# Side-chain swaps in an antibody Fv against an archaeal SUI1 homolog

The target is an archaeal homolog of the protein translation factor SUI1, and the binder is an antibody Fv. All structures and binding outcomes here are computed predictions, not assay measurements.

Target sequence: MPEICPKCGLPKEICACDILDKEEVRKIKVYATKKRFRKLVTIIEGLDGERLEQTAKELKQKLACGGTVKDGVIILQGNHTQKMKAMLKAQNYPEESITVIYGLN

Starting design: VH: EVQLVQSGAEVKKPGSSVKVSCKASGGGLSLFLVSWVRQAPGQGLEWMGGILPFWDYANYAQKFQGRVTITADESTSTAYMELSSLRSEDTAVYYCARRGVGINQLGKDSWGQGTLVTVSS VL: NFMLTQPHSVSESPGKTVTISCTRSSGKIENYFVYWYQQRPGSAPTTVIYRNNKRPSGVPDRFSGSIDSSSNSASLTISGLKTEDEADYYCQSGDDSLQQFVFGGGTKLTVL

Predicted starting complex, target first:
């Protein structure tokens, strides 16, 4: 059974309460979470719809990972948070618009 | 703007089951908590349970444990609530509601129109 | 388990300010987010406050939420009351030990 965040009532692995209190929220947000069956995924929120599909395609190719676009976000298999700011910068996203949340060990 | 559209009103006999659907149009259920909330005539709101569809994780209020099953189909953006062993006191309007749980979805809450379930002999 | 207690009814004149309380019976109110919902007669609820004091897009800034640790309560404050604010109001909070959410009993607001 997952440990539950007391503030929001959600599983702590998907809860962002401590992070939101400590960091200024930017347009583009990157974080990792565990999907069912303990699969790690990286979620990228806040990308423009026009660039969304192309950005996802390039990230999947460069990271050699699976992934999809769903409901306006990019979902990548695995934890790619450590590389993501540099990779989005290389695709001409302004670094100052990117917040990466390093919540997993 | 997202609308949650629920299935139509139902009349049920005691001992039977009901399954109510809740479809998100103009958006999805990913990165949301979908809750089921009921309201008996003249009464307040009662949380029955919820599901995190992206994570396929459901949780139920203690009162309904064993009688309620909540599921979701991300491909159709539809959540379901099934309540079994119906009794007359289960007569209520049943609402679905989604609450944003992703960082960019916080505050993007919406409620379905409600589904009247009447349990009578 | 725990309860959230609200007054049964409150009333106030248009243009004035009303505060609706929500008192938690066990556990500290500040440890659990409070949500507020508005339900007009015959309609589905809508969310007016999330995470203690934040407003969804489209909710007027005359709606505000607050937490008072000393009384172990949350409050919904509506300033500049309008006749359209006449509705039932519910608070909601959670309990991590049972993975449950609980609604308050509801408050009928009358705008006279």
């Amino acid at each position: 059974m997952p440990e539950i965040c007391p503030k929001c009532g959600l599983p702590k692995e998907i809860c962002a309460c401590d992070i939101l209190d400590k960091e200024e929220v930017r347009k583009i947000k990157v974080y990792a979470t565990k999907k069912r069956f303990r699969k790690l995924v990286t979620i990228i929120e806040g990308l423009d719809g026009e660039r969304l599909e192309q950005t996802a395609k390039e990230l999947k190719q460069k990271l050699a990972c699976g992934g999809t676009v769903k409901d306006g976000v990019i979902i990548l298999q695995g934890n790619h948070t450590q590389k993501m700011k540099a990779m989005l910068k290389a695709q001409n996203y302004p670094e100052e618009s990117i917040t990466v949340i390093y919540g997993l060990n | 703007e997202v609308q949650l559209v629920q299935s139509g009103a139902e009349v049920k006999k005691p001992g039977s089951s009901v399954k109510v659907s809740c479809k998100a149009s103009g958006g999805g259920l990913s990165l949301f908590l979908v809750s089921w909330v009921r309201q008996a005539p003249g009464q307040g709101l009662e949380w029955m349970g919820g599901i995190l569809p992206f994570w396929d994780y459901a949780n139920y209020a203690q009162k309904f444990q064993g009688r309620v099953t909540i599921t979701a189909d991300e491909s159709t953006s539809t959540a379901y609530m099934e309540l079994s062993s119906l009794r007359s006191e289960d007569t209520a309007v049943y609402y679905c509601a989604r609450r944003g749980v992703g960082i960019n979805q916080l505050g993007k809450d919406s409620w379905g129109q409600g589904t009247l379930v009447t349990v009578s002999s | 388990n725990f309860m959230l207690t609200q007054p049964h009814s409150v009333s106030e004149s248009p243009g004035k300010t009303v505060t609706i309380s929500c008192t938690r019976s066990s556990g500290k109110i500040e440890n659990y987010f409070v949500y507020w919902y508005q339900q007009r007669p015959g309609s589905a609820p809508t969310t007016v406050i999330y995470r203690n004091n934040k407003r969804p897009s489209g909710v007027p800034d005359r709606f505000s939420g607050s937490i008072d640790s000393s009384s172990n309560s949350a409050s919904l404050t509506i300033s500049g009351l309008k006749t359209e604010d006449e509705a039932d109001y519910y608070c909601q909070s959670g309990d991590d030990s049972l993975q449950q959410f609980v609604f308050g009993g509801g408050t009928k607001l009358t705008v006279l």

Binder residues carry HC or LC for the heavy or light chain, and unprefixed residues belong to the target. Numbering is sequential along each chain and follows no antibody scheme.

The starting design spans two surfaces. The light-chain loops meet the target's N-terminal loop around I4, P6 and K7, while HC L52 and HC V101 lie against L10. On the target's strands, HC F54 covers K35, V41, I43 and I75, HC L31 rests on I43 and E45, and CDR-H3 hydrogen-bonds to K29 and E45.

## 1. LC F33K

With LC F33K in CDR-L1, the variant ranks higher than the start. The phenylalanine lies against K7, C8 and C17, with a backbone hydrogen bond to K7. Lysine keeps only the K7 packing but adds a salt bridge to D21, on a short helix.

Charge pairing is a plausible cause, though the whole pose also shifts: HC W55 gains L10 and P11, for example, while HC D56 loses its salt bridge to R36. This variant becomes the current lead.

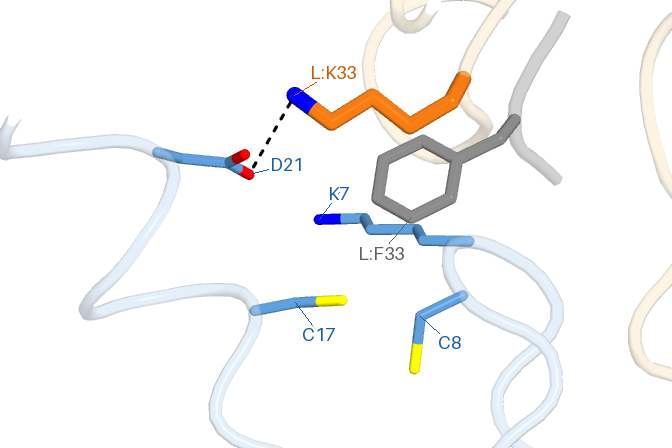
LC F33K, with the old side chain in gray, the new one in orange, and target residues K7, C8, C17 and D21 in blue. In every panel, a dashed line is a polar contact in that particular model; the description keeps to bonds found in a majority of the models.

## 2. HC L52M

HC L52M, in CDR-H2, is expected to reduce affinity. In the shifted pose leucine sits against I4 and G9, whereas methionine finds no lasting partner. Both are hydrophobic, so leucine's compact, branched shape probably matters, and it stays.

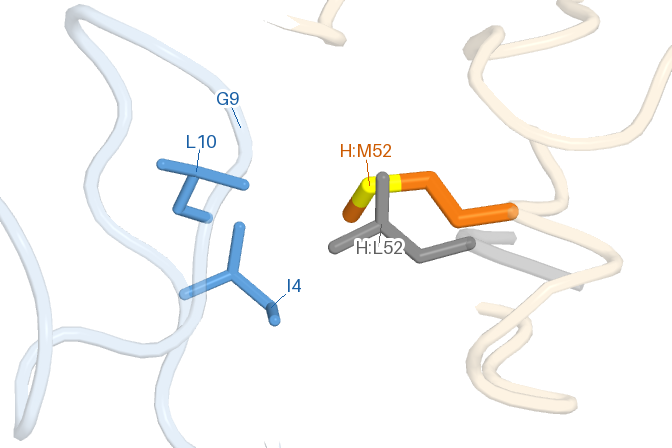
HC L52M beside target residues I4, G9 and L10.

## 3. LC Q99H

The CDR-L3 swap LC Q99H is predicted to be tolerated, with little change in rank. Glutamine touches E3, and histidine touches the neighbouring I4 instead. This looks like an even trade, and the current lead keeps glutamine.

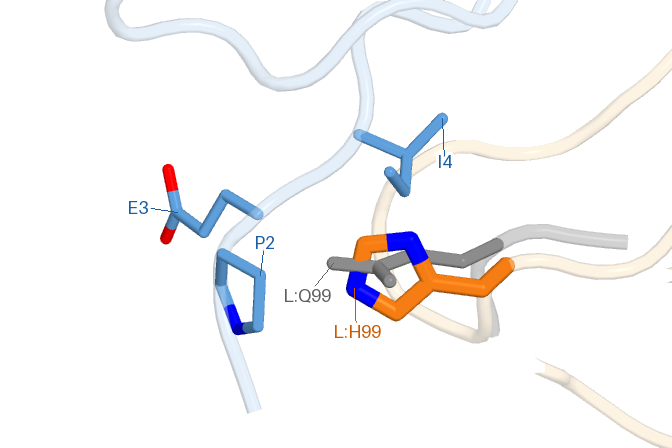
LC Q99H with target residues P2, E3 and I4.

## 4. HC N104T

The variant carrying HC N104T in CDR-H3 ranks lower and is set aside. Asparagine hydrogen-bonds to the backbone of G46. Threonine, shorter and branched near the main chain, may be unable to make that bond, but its complex is modelled too uncertainly to tell.

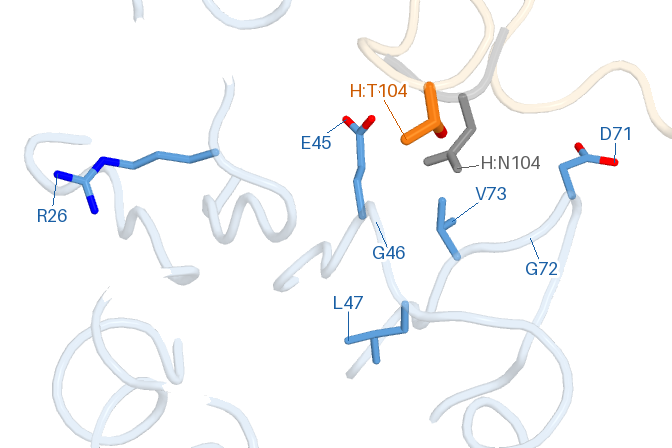
HC N104T near target residues E45, G46, L47 and V73.

## 5. LC Q99F

LC Q99F is predicted to be damaging, so glutamine again stays. The variant cannot be placed reliably on the target, leaving it unclear what replaces the contact with E3. Since histidine is tolerated, the trouble may be phenylalanine's greater size or its lack of polarity beside an acidic residue.

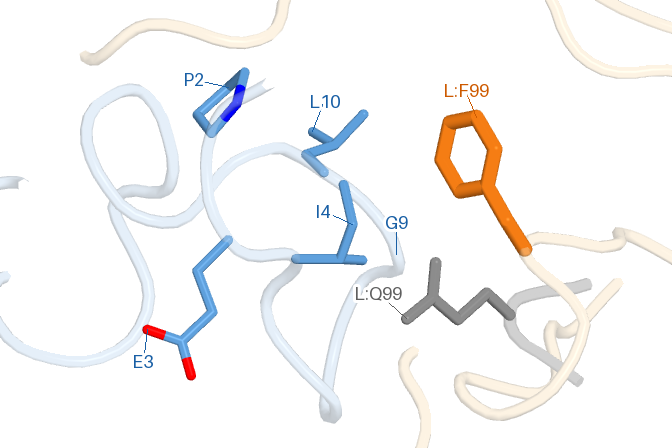
LC Q99F alongside target residues P2, E3, I4, G9 and L10.

## 6. HC W55L

With HC W55L in CDR-H2, the Fv is expected to be a much weaker binder. Tryptophan spreads across L10, P11 and I14 and hydrogen-bonds to T33, linking the N-terminal loop to a strand. The leucine variant yields no trustworthy binding geometry. Leucine has neither the broad ring nor its NH donor, and either loss could matter. Tryptophan is retained.

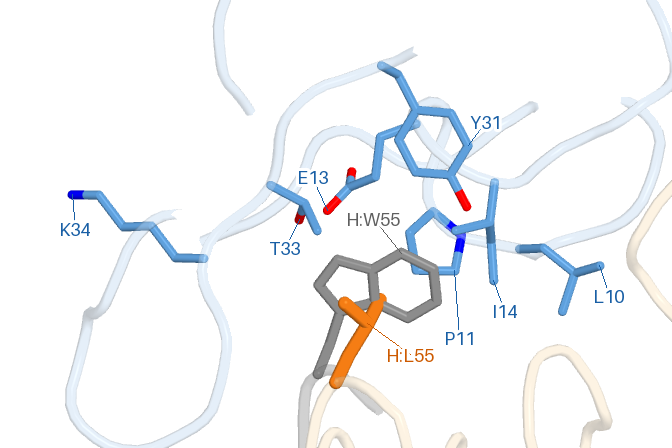
HC W55L among target residues L10, P11, I14 and T33.

## 7. HC L31F

HC L31F, in CDR-H1, ranks far higher than the current lead. Leucine touches E45 and V73, while phenylalanine lies across I43, V73 and I75. Those branched side chains form a hydrophobic patch on the strands, which a flat ring probably covers more fully. Elsewhere, the framework residue HC E74 gains a salt bridge to K70. The swap joins LC F33K in the current lead.

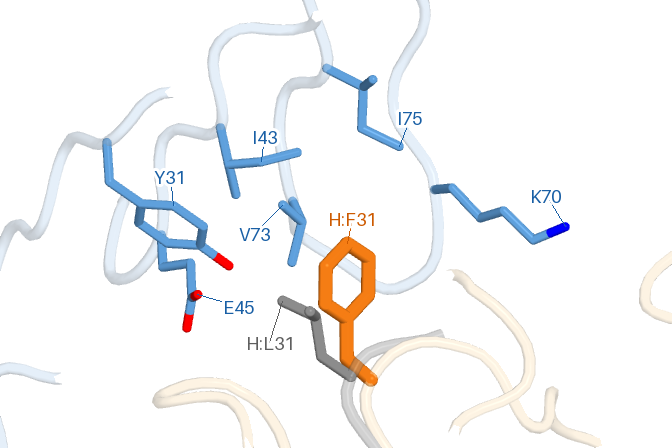
HC L31F with target residues I43, E45, K70, V73 and I75.

## 8. HC V101Q

The modelled interface deteriorates sharply with HC V101Q in CDR-H3. Valine fits against C8, G9 and L10, and glutamine keeps only L10. A longer, polar side chain seems ill suited to this close, largely nonpolar spot. New links from HC S30 to D71 and HC E74 to K35 do not compensate, so valine remains.

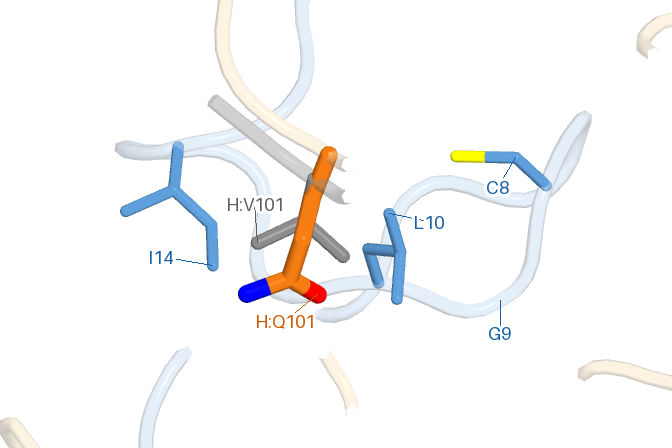
HC V101Q beside target residues C8, G9, L10 and I14.

## 9. HC Y57M

HC Y57M, in CDR-H2, leaves the ranking about where it is. Tyrosine contacts M1, P2 and I4 and hydrogen-bonds to the P2 backbone, whereas methionine rests against P2 and P11. LC Q99 gains a hydrogen bond to the I4 backbone, while some packing on R36 and V73 is lost. Nonpolar contact with the prolines may be enough here, but the swap is not carried forward.

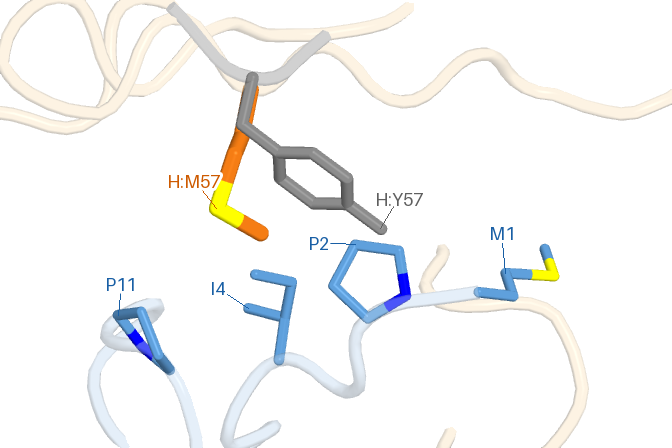
HC Y57M near target residues M1, P2, I4 and P11.

## 10. HC F54A

HC F54A, also in CDR-H2, is expected to reduce affinity greatly. The ring spans K35, V41, I43 and I75, adjoining the surface under HC F31. Alanine only grazes R36, presumably leaving much of that hydrophobic surface uncovered. HC W55 picks up Y31 without rescuing the variant, and the current lead stands.

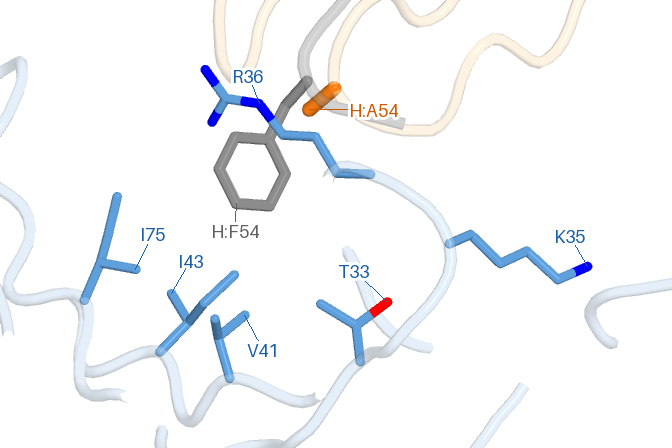
HC F54A with target residues K35, R36, V41, I43 and I75.

## 11. HC N104H

The HC N104H variant ranks far lower and is dropped. Asparagine bonds to the G46 backbone and, in the current lead, also touches V73. Histidine instead leans on G46 and G72 and bonds to the L47 backbone, so lack of contact does not explain the result. Taken with threonine, it suggests that the site favors asparagine's particular length and geometry.

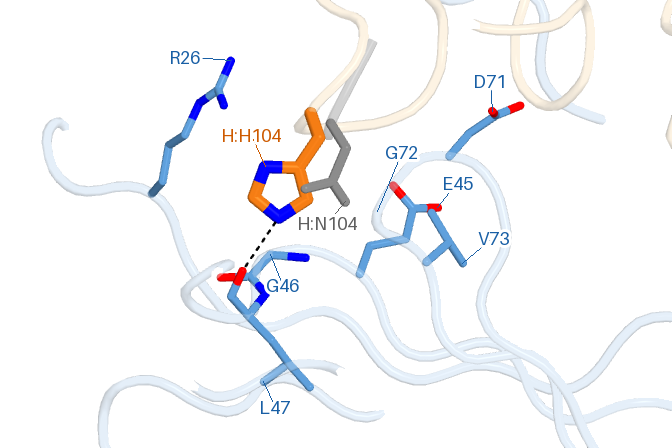
HC N104H among target residues G46, L47, G72 and V73.

## 12. LC R51S

LC R51S, in CDR-L2, is predicted to be roughly neutral. Arginine forms a salt bridge with D21 and a hydrogen bond to the K7 backbone, while serine makes no consistent contact. These losses would suggest a penalty, but LC K33 may already satisfy D21. The current lead keeps arginine.

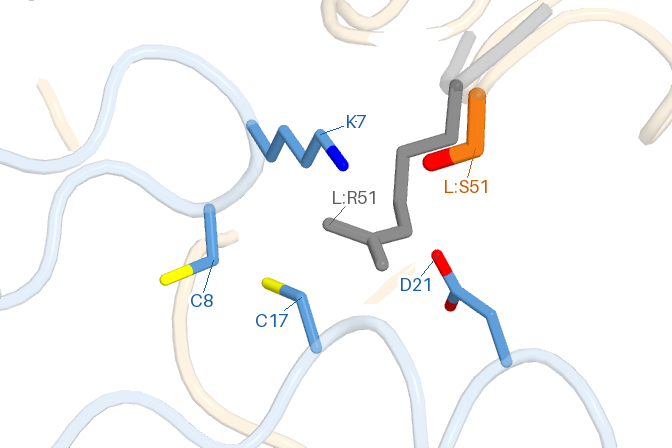
LC R51S alongside target residues K7, C8, C17 and D21.

## 13. HC F54D

HC F54D is expected to give a weaker binder and is not kept. Aspartate stays against K35, forming a salt bridge with it, and its backbone hydrogen-bonds to that of R36. However, it gives up V41, I43 and I75, and HC F31 also loses I75. The polar bonds may explain why it fares less badly than alanine, but they apparently cannot replace hydrophobic coverage.

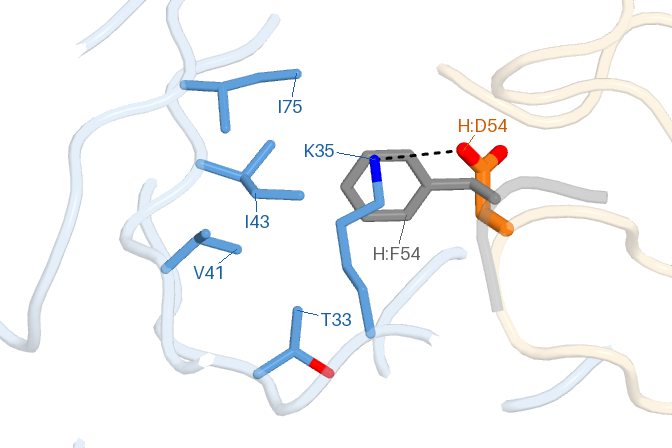
HC F54D near target residues K35, V41, I43 and I75.

## 14. HC D56E

With HC D56E in CDR-H2, the variant ranks about level with the current lead. Aspartate, which has by now regained its salt bridge to R36, also lies against that side chain. Glutamate preserves only the bridge. Elsewhere HC I103 gains G46 and HC F54 loses V41. Either acid seems able to pair with the flexible arginine, and aspartate stays.

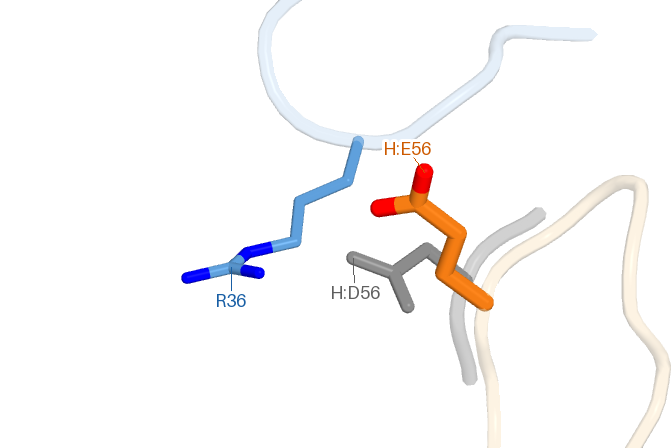
HC D56E beside target residue R36.

## 15. LC G94W

The modelled interface improves with LC G94W in CDR-L3. Glycine scarcely reaches P6, whereas tryptophan extends along I4, P6, C8 and G9, probably filling vacant space against the N-terminal loop. Other contacts adjust: LC R51 gains C17, LC F101 gains C8, HC F31 trades I43 for K70, and HC N104 loses V73. The swap enters the current lead.

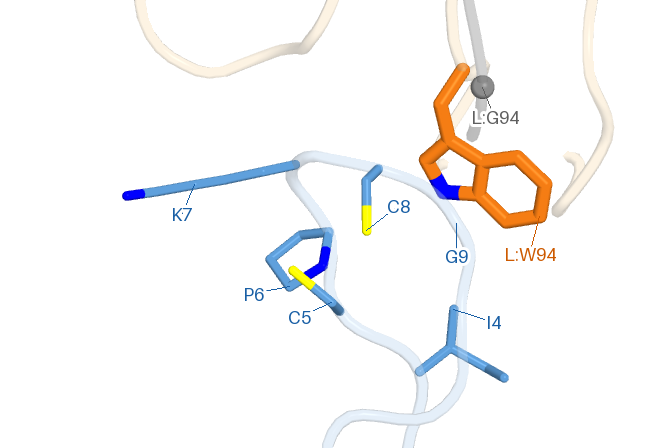
LC G94W with target residues I4 through G9.

## 16. HC Q105E

HC Q105E, in CDR-H3, is predicted to be severely damaging. Glutamine hydrogen-bonds to the backbone of D71, but glutamate holds no stable contact, and packing on K70, E45 and C17 is lost elsewhere. The two side chains are nearly the same shape, so the likely causes are the missing amide donor and a negative charge near D71. Glutamine is kept.

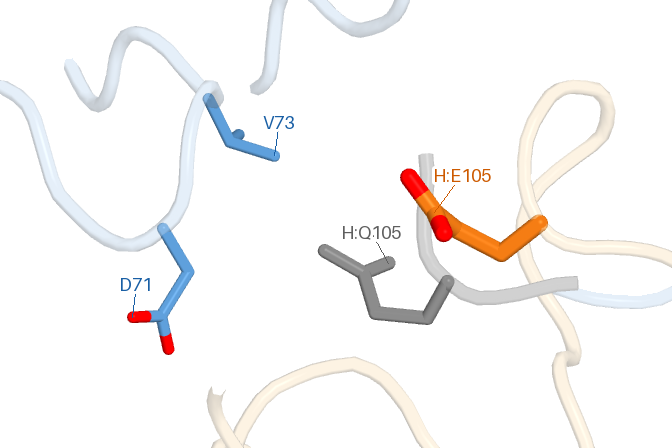
HC Q105E near target residues D71 and V73.

## The resulting design

The best design combines LC F33K, HC L31F and LC G94W. It ranks far higher than the start, and its interface is predicted with confidence.

Final sequence: VH: EVQLVQSGAEVKKPGSSVKVSCKASGGGLSFFLVSWVRQAPGQGLEWMGGILPFWDYANYAQKFQGRVTITADESTSTAYMELSSLRSEDTAVYYCARRGVGINQLGKDSWGQGTLVTVSS VL: NFMLTQPHSVSESPGKTVTISCTRSSGKIENYKVYWYQQRPGSAPTTVIYRNNKRPSGVPDRFSGSIDSSSNSASLTISGLKTEDEADYYCQSWDDSLQQFVFGGGTKLTVL

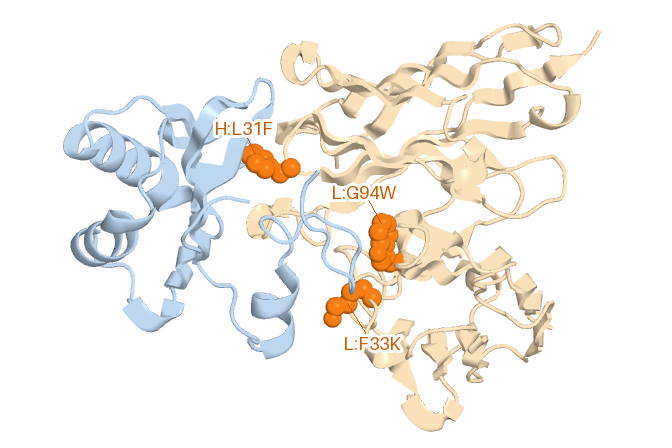
The whole final complex, with the target in pale blue, the binder in pale orange, and the side chains changed by LC F33K, HC L31F and LC G94W as orange spheres.

## What this target wants from a binder

The predictions favor aromatic coverage of both surfaces. Phenylalanines at HC 31 and HC 54 cover the strand patch of V41, I43, V73 and I75. Tryptophans at HC 55 and LC 94 engage the N-terminal region, supported by the compact hydrophobic side chains of HC L52 and HC V101.

Around that core, they favor lysine at LC 33 facing D21, and the neutral amides of HC N104 and HC Q105 bonding to the target backbone at G46 and D71. There is latitude for either acid at HC 56, methionine at HC 57, serine at LC 51 and histidine at LC 99, each tried singly.

The predictions argue against shrinking HC F54 or HC W55, even when a salt bridge is gained, as with HC F54D. They also disfavor methionine at HC 52, glutamine at HC 101, threonine or histidine at HC 104, phenylalanine at LC 99, and a negative charge at HC 105.